Designing a minibinder against a bS18 acetyltransferase

Our target was the [ribosomal protein bS18]-alanine N-acetyltransferase from Betaproteobacteria, or possibly one domain of it.

Target sequence: MQFSNFKEHDLSAIELIENEVHAYPWTRGNFLDSIKSSHTCLMMKLNEEIIGFSVMMFVLDECHLLNMSIKKSMQKKGHGSHFLKEMIQRARLAHSKTIYLEVRISNHAAIHLYDKYGFNEMSIRKDYYRAKEGREDAVLMGLVI

The site was centred on the target's strands, which offered hydrophobic M57, V59 and L66 alongside H64 and acidic E62 and E102. A target helix contributed N30, D33 and S37, and loops added the rings of W26, H39, Y128 and Y129. The binder was a 70-residue miniprotein that met this surface mainly through its first helix.

Starting sequence: MLTEEQLELLGIARLYRDFYRSQEGEDTVVVSSEPLSPNTFEAIVEVDGRTYRYTYDFDTDDATFELLDE

Structure prediction before any mutation:
């Protein structure tokens, strides 16, 4: 398992994963903005294949997990846990005190994963995410490290 | 107490969070930004040729986007 930064030339592969796993994916422009803004843009490789990616934003002593995605065929195999542990370690090395994220309230698998690693629910953001019929609430979660 | 510079950095971080995670925006260009008070932040942003005023309240986590004339 290898972690490295993704850049503009990786975006075709990153977008394939993003479009596969999210009903309302980030645009290429969103990824380019993150790359230009000094966000930590990571990809996870298995046997030279990109199987997942994440975007983290570090501001002062906060880490914000803006996006984390695992290729659909590679889900439910422990890779999400492995990636999350790597991101937590990077946040500690960057001297963050807290990691924040938002997650769809219906995404029980992700919420369970975050809870397992010590994230706590902090609030509910009503109608935060786009959905097929209307909007969906988000759960704001935080981890003190 | 956070400095004006620190409040601006956090405000821009909240702007990125609110555009990208809520999936409301395409490419974003921040035209200007400033803290309005110790607990509020404002930015003028252009998104797909339209100009918005983004306002964020650090105490309540409330964000608004007000469409301005293009």
């Amino acid at each position: 398992m290898q972690f490295s930064n993704f850049k503009e030339h990786d975006l075709s592969a990153i977008e394939l994963i993003e479009n596969e796993v999210h009903a309302y994916p980030w645009t290429r422009g969103n990824f380019l903005d993150s790359i230009k803004s000094s966000h930590t843009c990571l990809m996870m490789k298995l046997n030279e294949e990109i199987i997942g990616f994440s975007v983290m934003m570090f501001v002062l002593d906060e880490c914000h997990l803006l996006n984390m995605s695992i290729k659909k065929s590679m889900q439910k195999k422990g890779h999400g846990s492995h990636f999350l542990k790597e991101m937590i370690q990077r946040a500690r090395l960057a001297h963050s005190k807290t990691i924040y994220l938002e997650v769809r309230i219906s995404n029980h698998a992700a919420i369970h994963l975050y809870d397992k690693y010590g994230f706590n629910e902090m609030s509910i953001r009503k109608d935060y995410y786009r959905a097929k019929e209307g909007r969906e609430d988000a759960v704001l979660m935080g981890l003190v490290i | 107490m956070l400095t004006e510079e620190q409040l601006e950095l956090l405000g821009i971080a909240r702007l990125y969070r609110d555009f990208y995670r809520s999936q409301e925006g395409e490419d974003t260009v921040v035209v200007s930004s400033e803290p309005l008070s110790p607990n509020t932040f404002e930015a003028i942003v252009e998104v797909d040729g339209r100009t918005y005023r983004y306002t964020y309240d650090f105490d309540t986590d409330d964000a608004t986007f007000e469409l301005l004339d293009e």

Every structure and effect here came from computer prediction, and none was confirmed by experiment. Each design was made from, and compared with, the best one so far, which we will call the template.

1. With R17Q, in the binder's first helix, the modelled complex was probably more loosely bound. The arginine had rested against target E102 and formed a backbone hydrogen bond with Y128, although it lay near the target's positive R125. The glutamine version could not be placed reliably, so we could only suspect that arginine's reach or charge outweighed that repulsion.

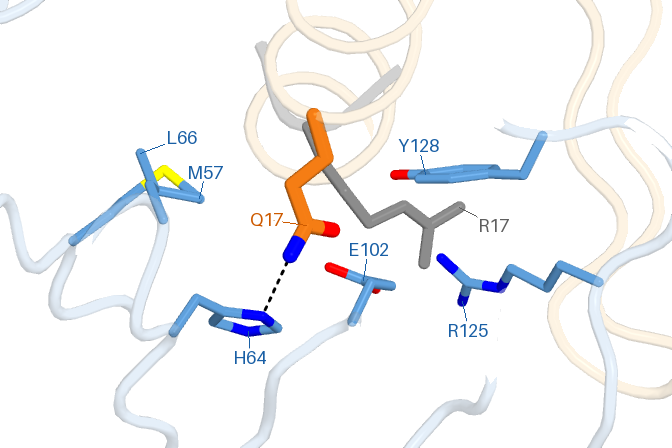
R17Q, with the old side chain gray, the new one orange, and target residues including E102, R125 and Y128 blue. Throughout, dashed lines are the polar contacts of just the one model drawn; the text counts only contacts that most of the models share.

2. Given A13I, one turn earlier, the binder was expected to bind the target worse. Alanine had nestled against target M57 and V59, while isoleucine left the binder's position uncertain. A hydrophobic patch can suit a larger side chain, but this one may have lacked room for a branched one.

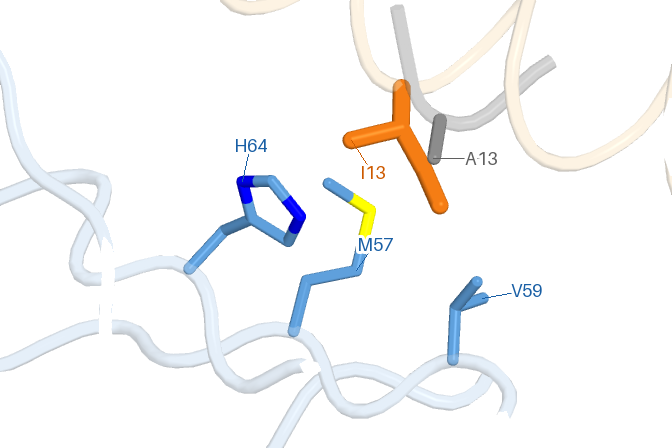
A13I beside target M57, V59 and H64.

3. R17Y yielded a binder predicted to grip the target less firmly than the template. Again no trustworthy arrangement emerged. Neither an amide nor an aromatic ring had replaced arginine successfully, suggesting that a flexible, positive side chain suited the space beside target E102.

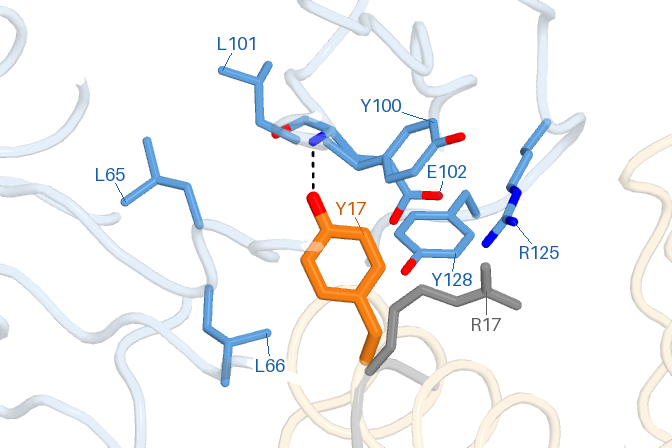
R17Y among target L66, Y100, E102, R125 and Y128.

4. With L10A, R14K, Y16R and R21K along the helix, the modelled complex seemed about as tightly bound, and the template stayed. Binder A10 kept target L60 but lost V59, while K14 preserved the salt bridge to target E62. Binder R16 paired with target D33, and K21 exchanged its salt bridge with target E102 for hydrogen bonds to the target backbone. Gains and losses may have cancelled.

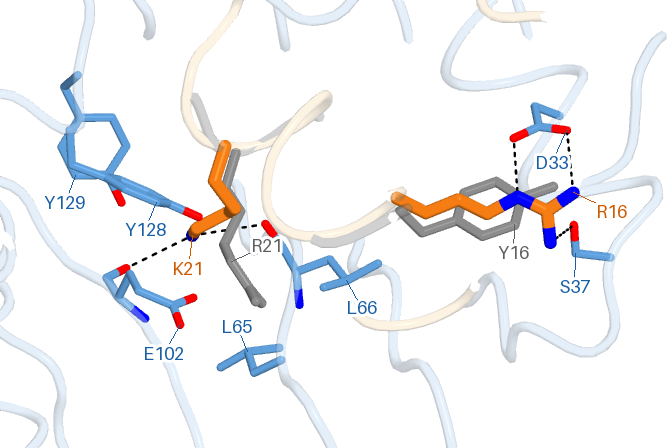
R21K and Y16R with target D33, S37, L66, E102 and Y128.

5. Given R21H, near the end of the helix, the binder was expected to bind better. Arginine had formed a salt bridge with target E102. Histidine gave that up, but hydrogen-bonded to the target's L66 backbone and Y128 and lay against Y129. A compact polar ring apparently suited this tyrosine-lined corner, and R21H entered the template.

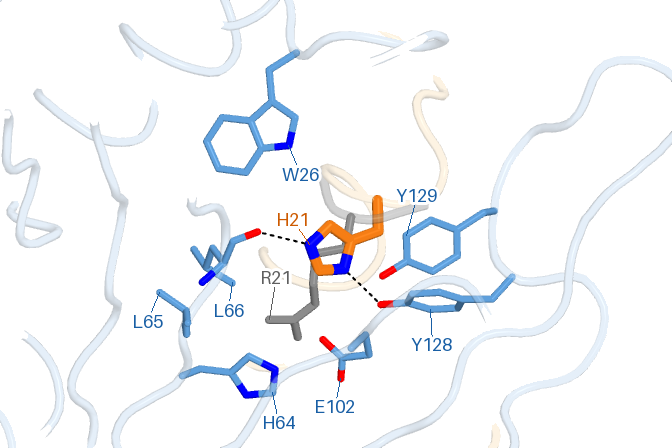
R21H surrounded by target L66, E102, Y128 and Y129.

6. S22V, at the next position, yielded a binder predicted to grip far less firmly. Serine had made a backbone hydrogen bond with target R135, and the valine version had no dependable placement. Valine branches close to the backbone and often sits poorly in helices, but the contacts did not establish a cause.

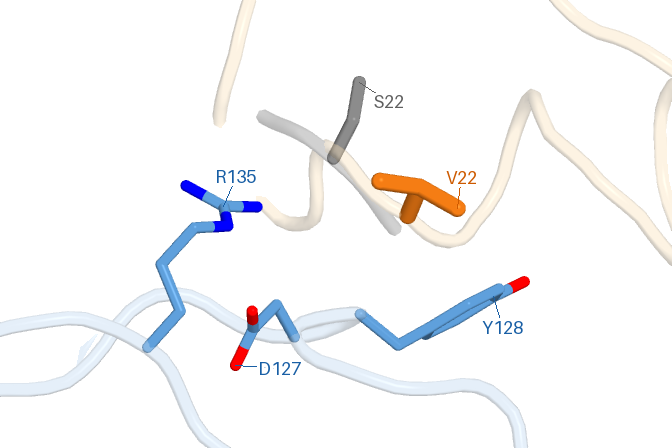
S22V near target D127, Y128 and R135.

7. With E26Y, in the loop after the helix, the computed complex seemed more loosely bound. Glutamate had hydrogen-bonded to target T27 and the backbone of G29. Tyrosine made only a backbone hydrogen bond with target N30, and binder R17 left target L66. The carboxylate perhaps anchored this loop better than a bulky ring could.

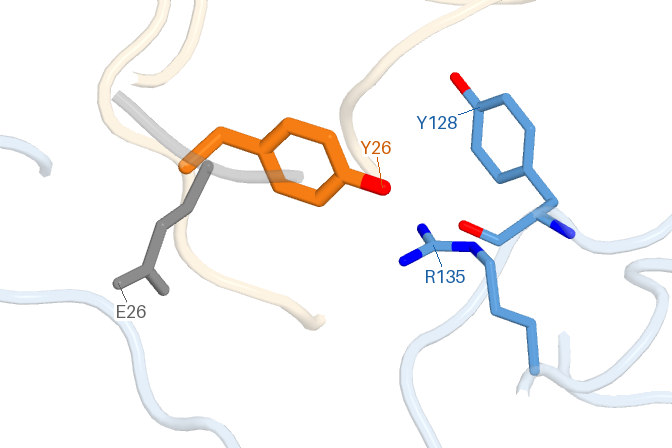
E26Y, with the old binder laid onto the new pose and target Y128 and R135 drawn.

8. Given Y16H, midway along the helix, the binder was expected to bind better. Tyrosine had hydrogen-bonded to target S37 and leaned on H39, whereas histidine both touched H39 and hydrogen-bonded to it. Binder H21 also gained contact with target L66, and binder S22 with target Y128. The smaller ring may have let the helix settle, and Y16H was kept.

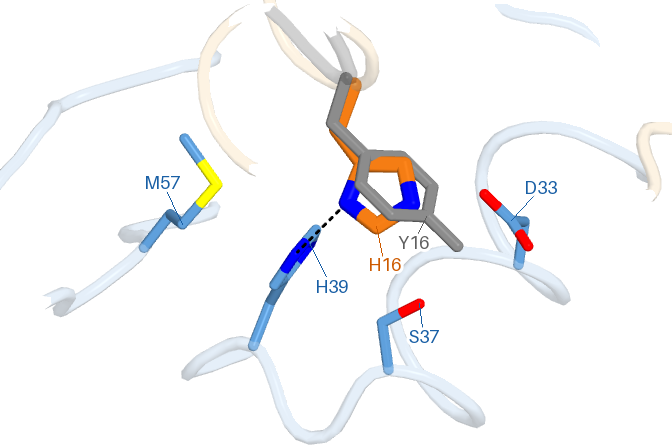
Y16H beside target D33, S37, H39 and M57.

9. R14F, H16K, Y20R and S22V together yielded a binder predicted to grip less firmly. Binder F14 touched target H64 but lost the salt bridge to E62, and binder K16 found no lasting partner. Binder R20 paired with target D33 while giving up H39 and L66, and binder V22 kept serine's contacts. No single mutation could take the blame.

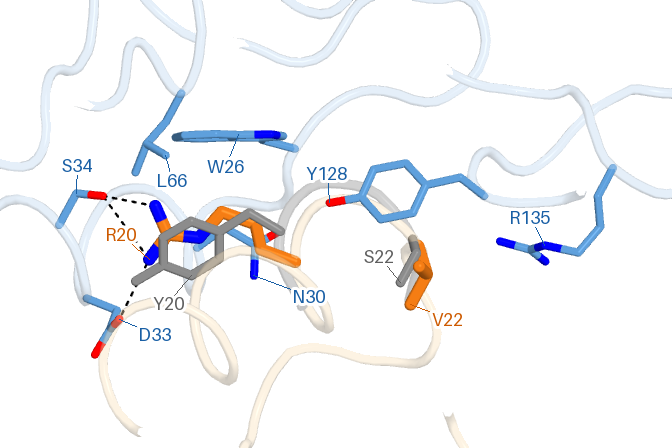
Y20R and S22V with target W26, D33, S34, Y128 and R135.

10. With D18L, also in the helix, the modelled complex seemed far more loosely bound. Aspartate had made a salt bridge with target R125 and a hydrogen bond to Y128. Leucine's side chain could supply neither, which plausibly explained the loss, though the new complex was too uncertain to inspect.

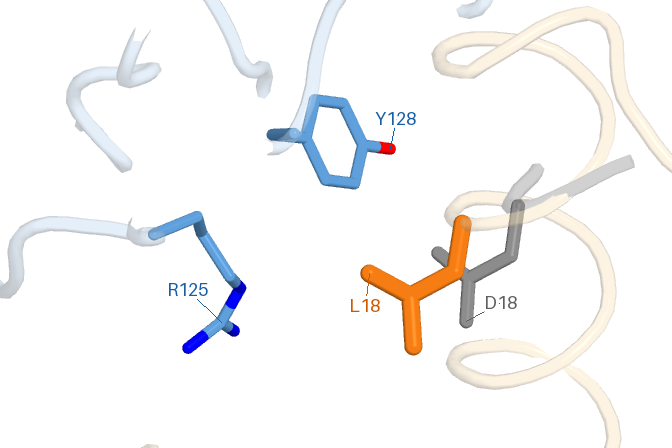
D18L next to target R125 and Y128.

11. Given H21R, restoring the original residue, the binder was expected to bind far worse. Arginine recovered the salt bridge with target E102, but lost the hydrogen bond to Y128 and the contact with Y129. Further back, binder L10 and A13 lost target V59 and M57, respectively. The longer side chain may have shifted the whole helix, at a cost the salt bridge did not repay.

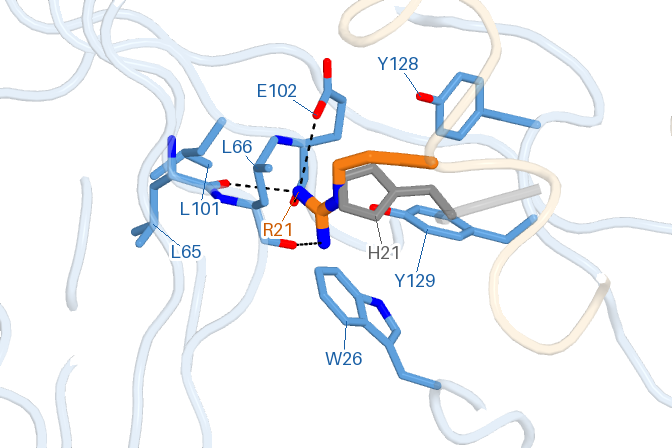
H21R among target L65, L66, E102, Y128 and Y129.

12. H16T, R17L, E26S and T28Y yielded a binder predicted to hold the target less firmly. Binder T16 traded target H39 for M57, and binder L17 kept target L66 but lost the salt bridge to E102. In the binder's loop, S26 let go of target T27 and G29, while Y28, on its first strand, only grazed the target. Binder R14 and D18 lost salt bridges too, so a weakened polar network was a possible cause.

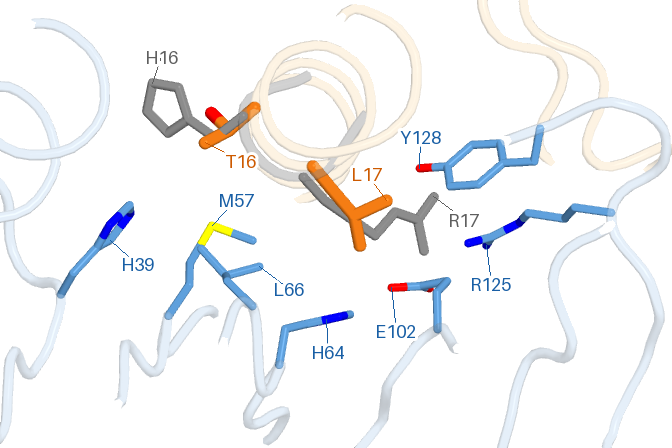
R17L and H16T with target H39, M57, L66 and E102.

13. With R14Y, back in the helix, the modelled complex seemed more tightly bound. Arginine's salt bridge to target E62 became a hydrogen bond, and the new ring rested on target H64, to which binder R17 now hydrogen-bonded. Tyrosine probably helped by combining packing with a polar tip, which the earlier phenylalanine lacked. R14Y joined the template.

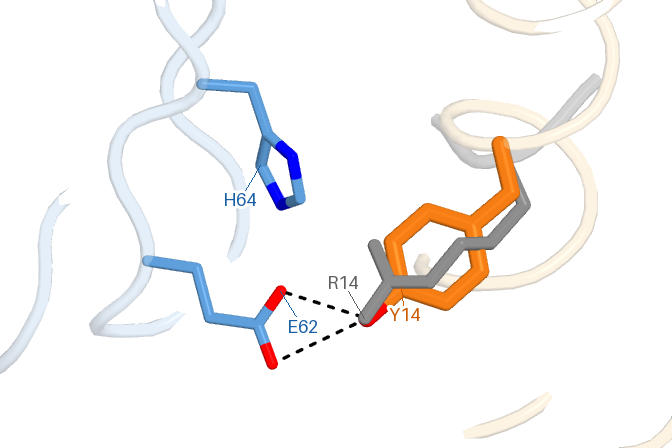
R14Y beside target E62 and H64.

14. Given S22A, at the helix end, the binder was expected to bind worse. Alanine retained the backbone hydrogen bond with target R135 but no longer touched Y128. Binder R17 also lost its bond to target H64, and binder H21 slipped off target L66. Trimming this side chain may have loosened its neighbours.

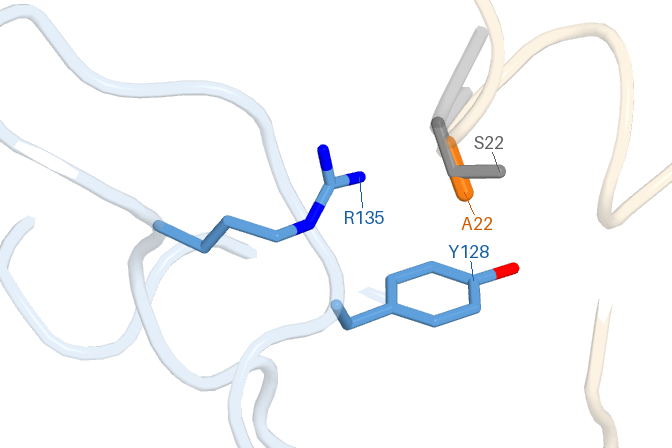
S22A near target Y128 and R135.

15. Y20F, S22V, Q23F and P35V yielded a binder predicted to grip more firmly, and all four were carried forward. Binder F20 lost the hydrogen bond to target D33 but still lay against W26, N30, D33 and L66. Binder V22 preserved serine's contacts, while F23 in the loop and V35 on the first strand had no consistent target partner. Credit could not be divided, and the contacts did not explain why valine, so costly alone in an earlier template, was tolerated here.

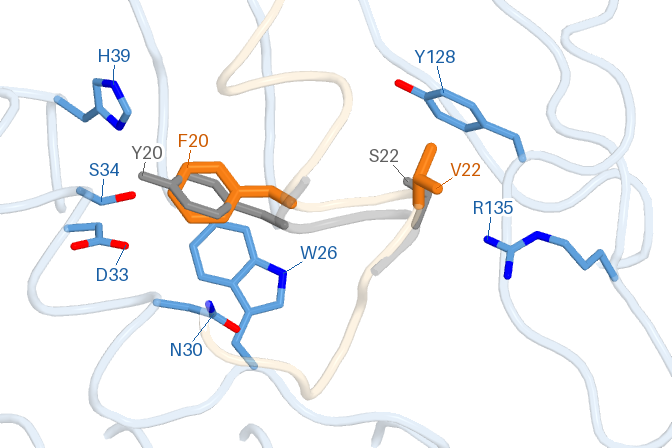
Y20F and S22V with target W26, N30, D33, Y128 and R135.

16. With L2K, near the binder's amino terminus, the modelled complex seemed about as tightly bound. Leucine and lysine both merely brushed target L60, so there was presumably little to gain or lose. The template kept leucine.

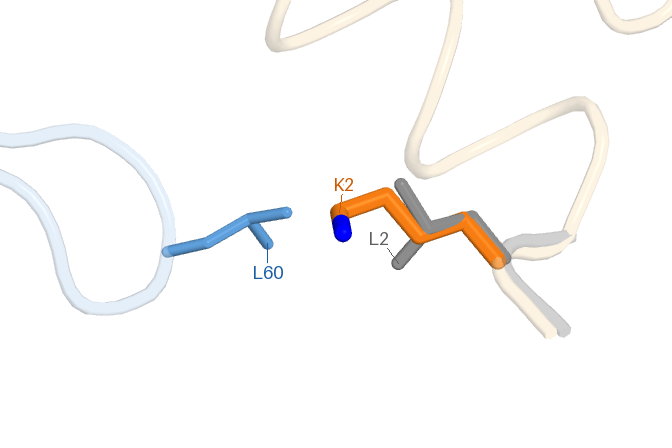
L2K near target L60.

17. Given E70N, at its carboxyl terminus, the binder was expected to bind much as before. Neither residue engaged the target persistently. Binder E26 lost a salt bridge to target R130 without evident cost, and the mutation was left behind.

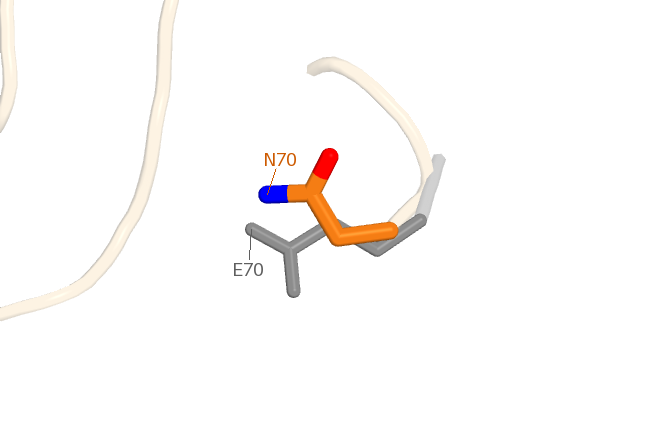
E70N, with no target residue close enough to draw.

18. F58Y yielded a binder predicted to grip about as firmly as the template, and was not adopted. This loop position stayed off the interface with either ring, which probably explained the indifference, although binder H21 lost its hydrogen bond to target Y128.

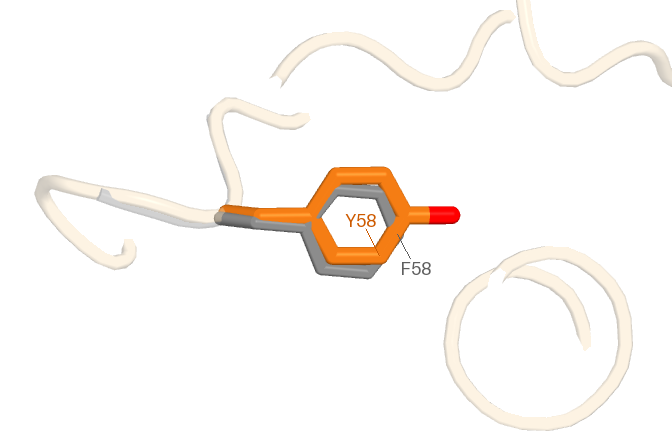
F58Y, with no target residue within drawing range.

The best overall was design 15, which carried R14Y, Y16H, Y20F, R21H, S22V, Q23F and P35V. It was predicted to bind far better than the starting binder, with a confidently modelled interface.

Final sequence: MLTEEQLELLGIAYLHRDFFHVFEGEDTVVVSSEVLSPNTFEAIVEVDGRTYRYTYDFDTDDATFELLDE

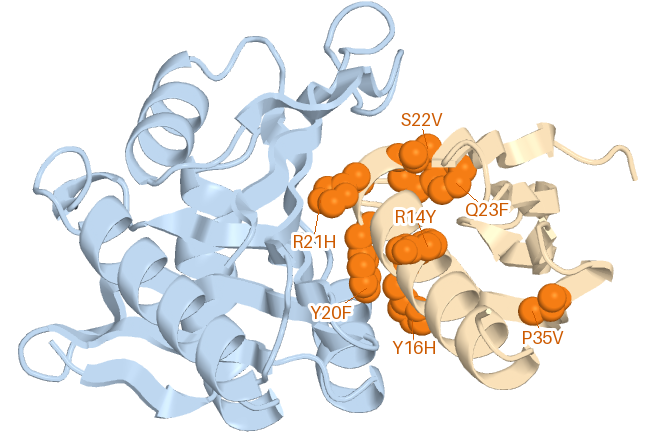
The whole final complex, with the target pale blue, the binder pale orange and side chains that differ from the start as orange spheres.

So what did this target want? The predictions favored a helix with a hydrophobic beginning, placing binder L10 and a small A13 against target M57, V59 and L60. Further along, they favored rings able to hydrogen-bond: tyrosine at binder position 14 for target E62 and H64, histidine at 16 for target S37 and H39, and histidine at 21 for target L66, Y128 and Y129. At binder position 20, an aromatic ring covered target W26 and L66, apparently without needing a hydroxyl.

The predictions also favored keeping binder R17 beside target E102, binder D18 beside target Y128, and glutamate at position 26 of the binder's loop. They argued against isoleucine's bulk at 13, the neutral replacements tried at 17, 18 and 26, and a return to arginine at 21. Position 22 called for caution, since alanine lost ground and valine seemed to depend on its surroundings. Mutations at the binder's termini or at position 58 brought no predicted gain.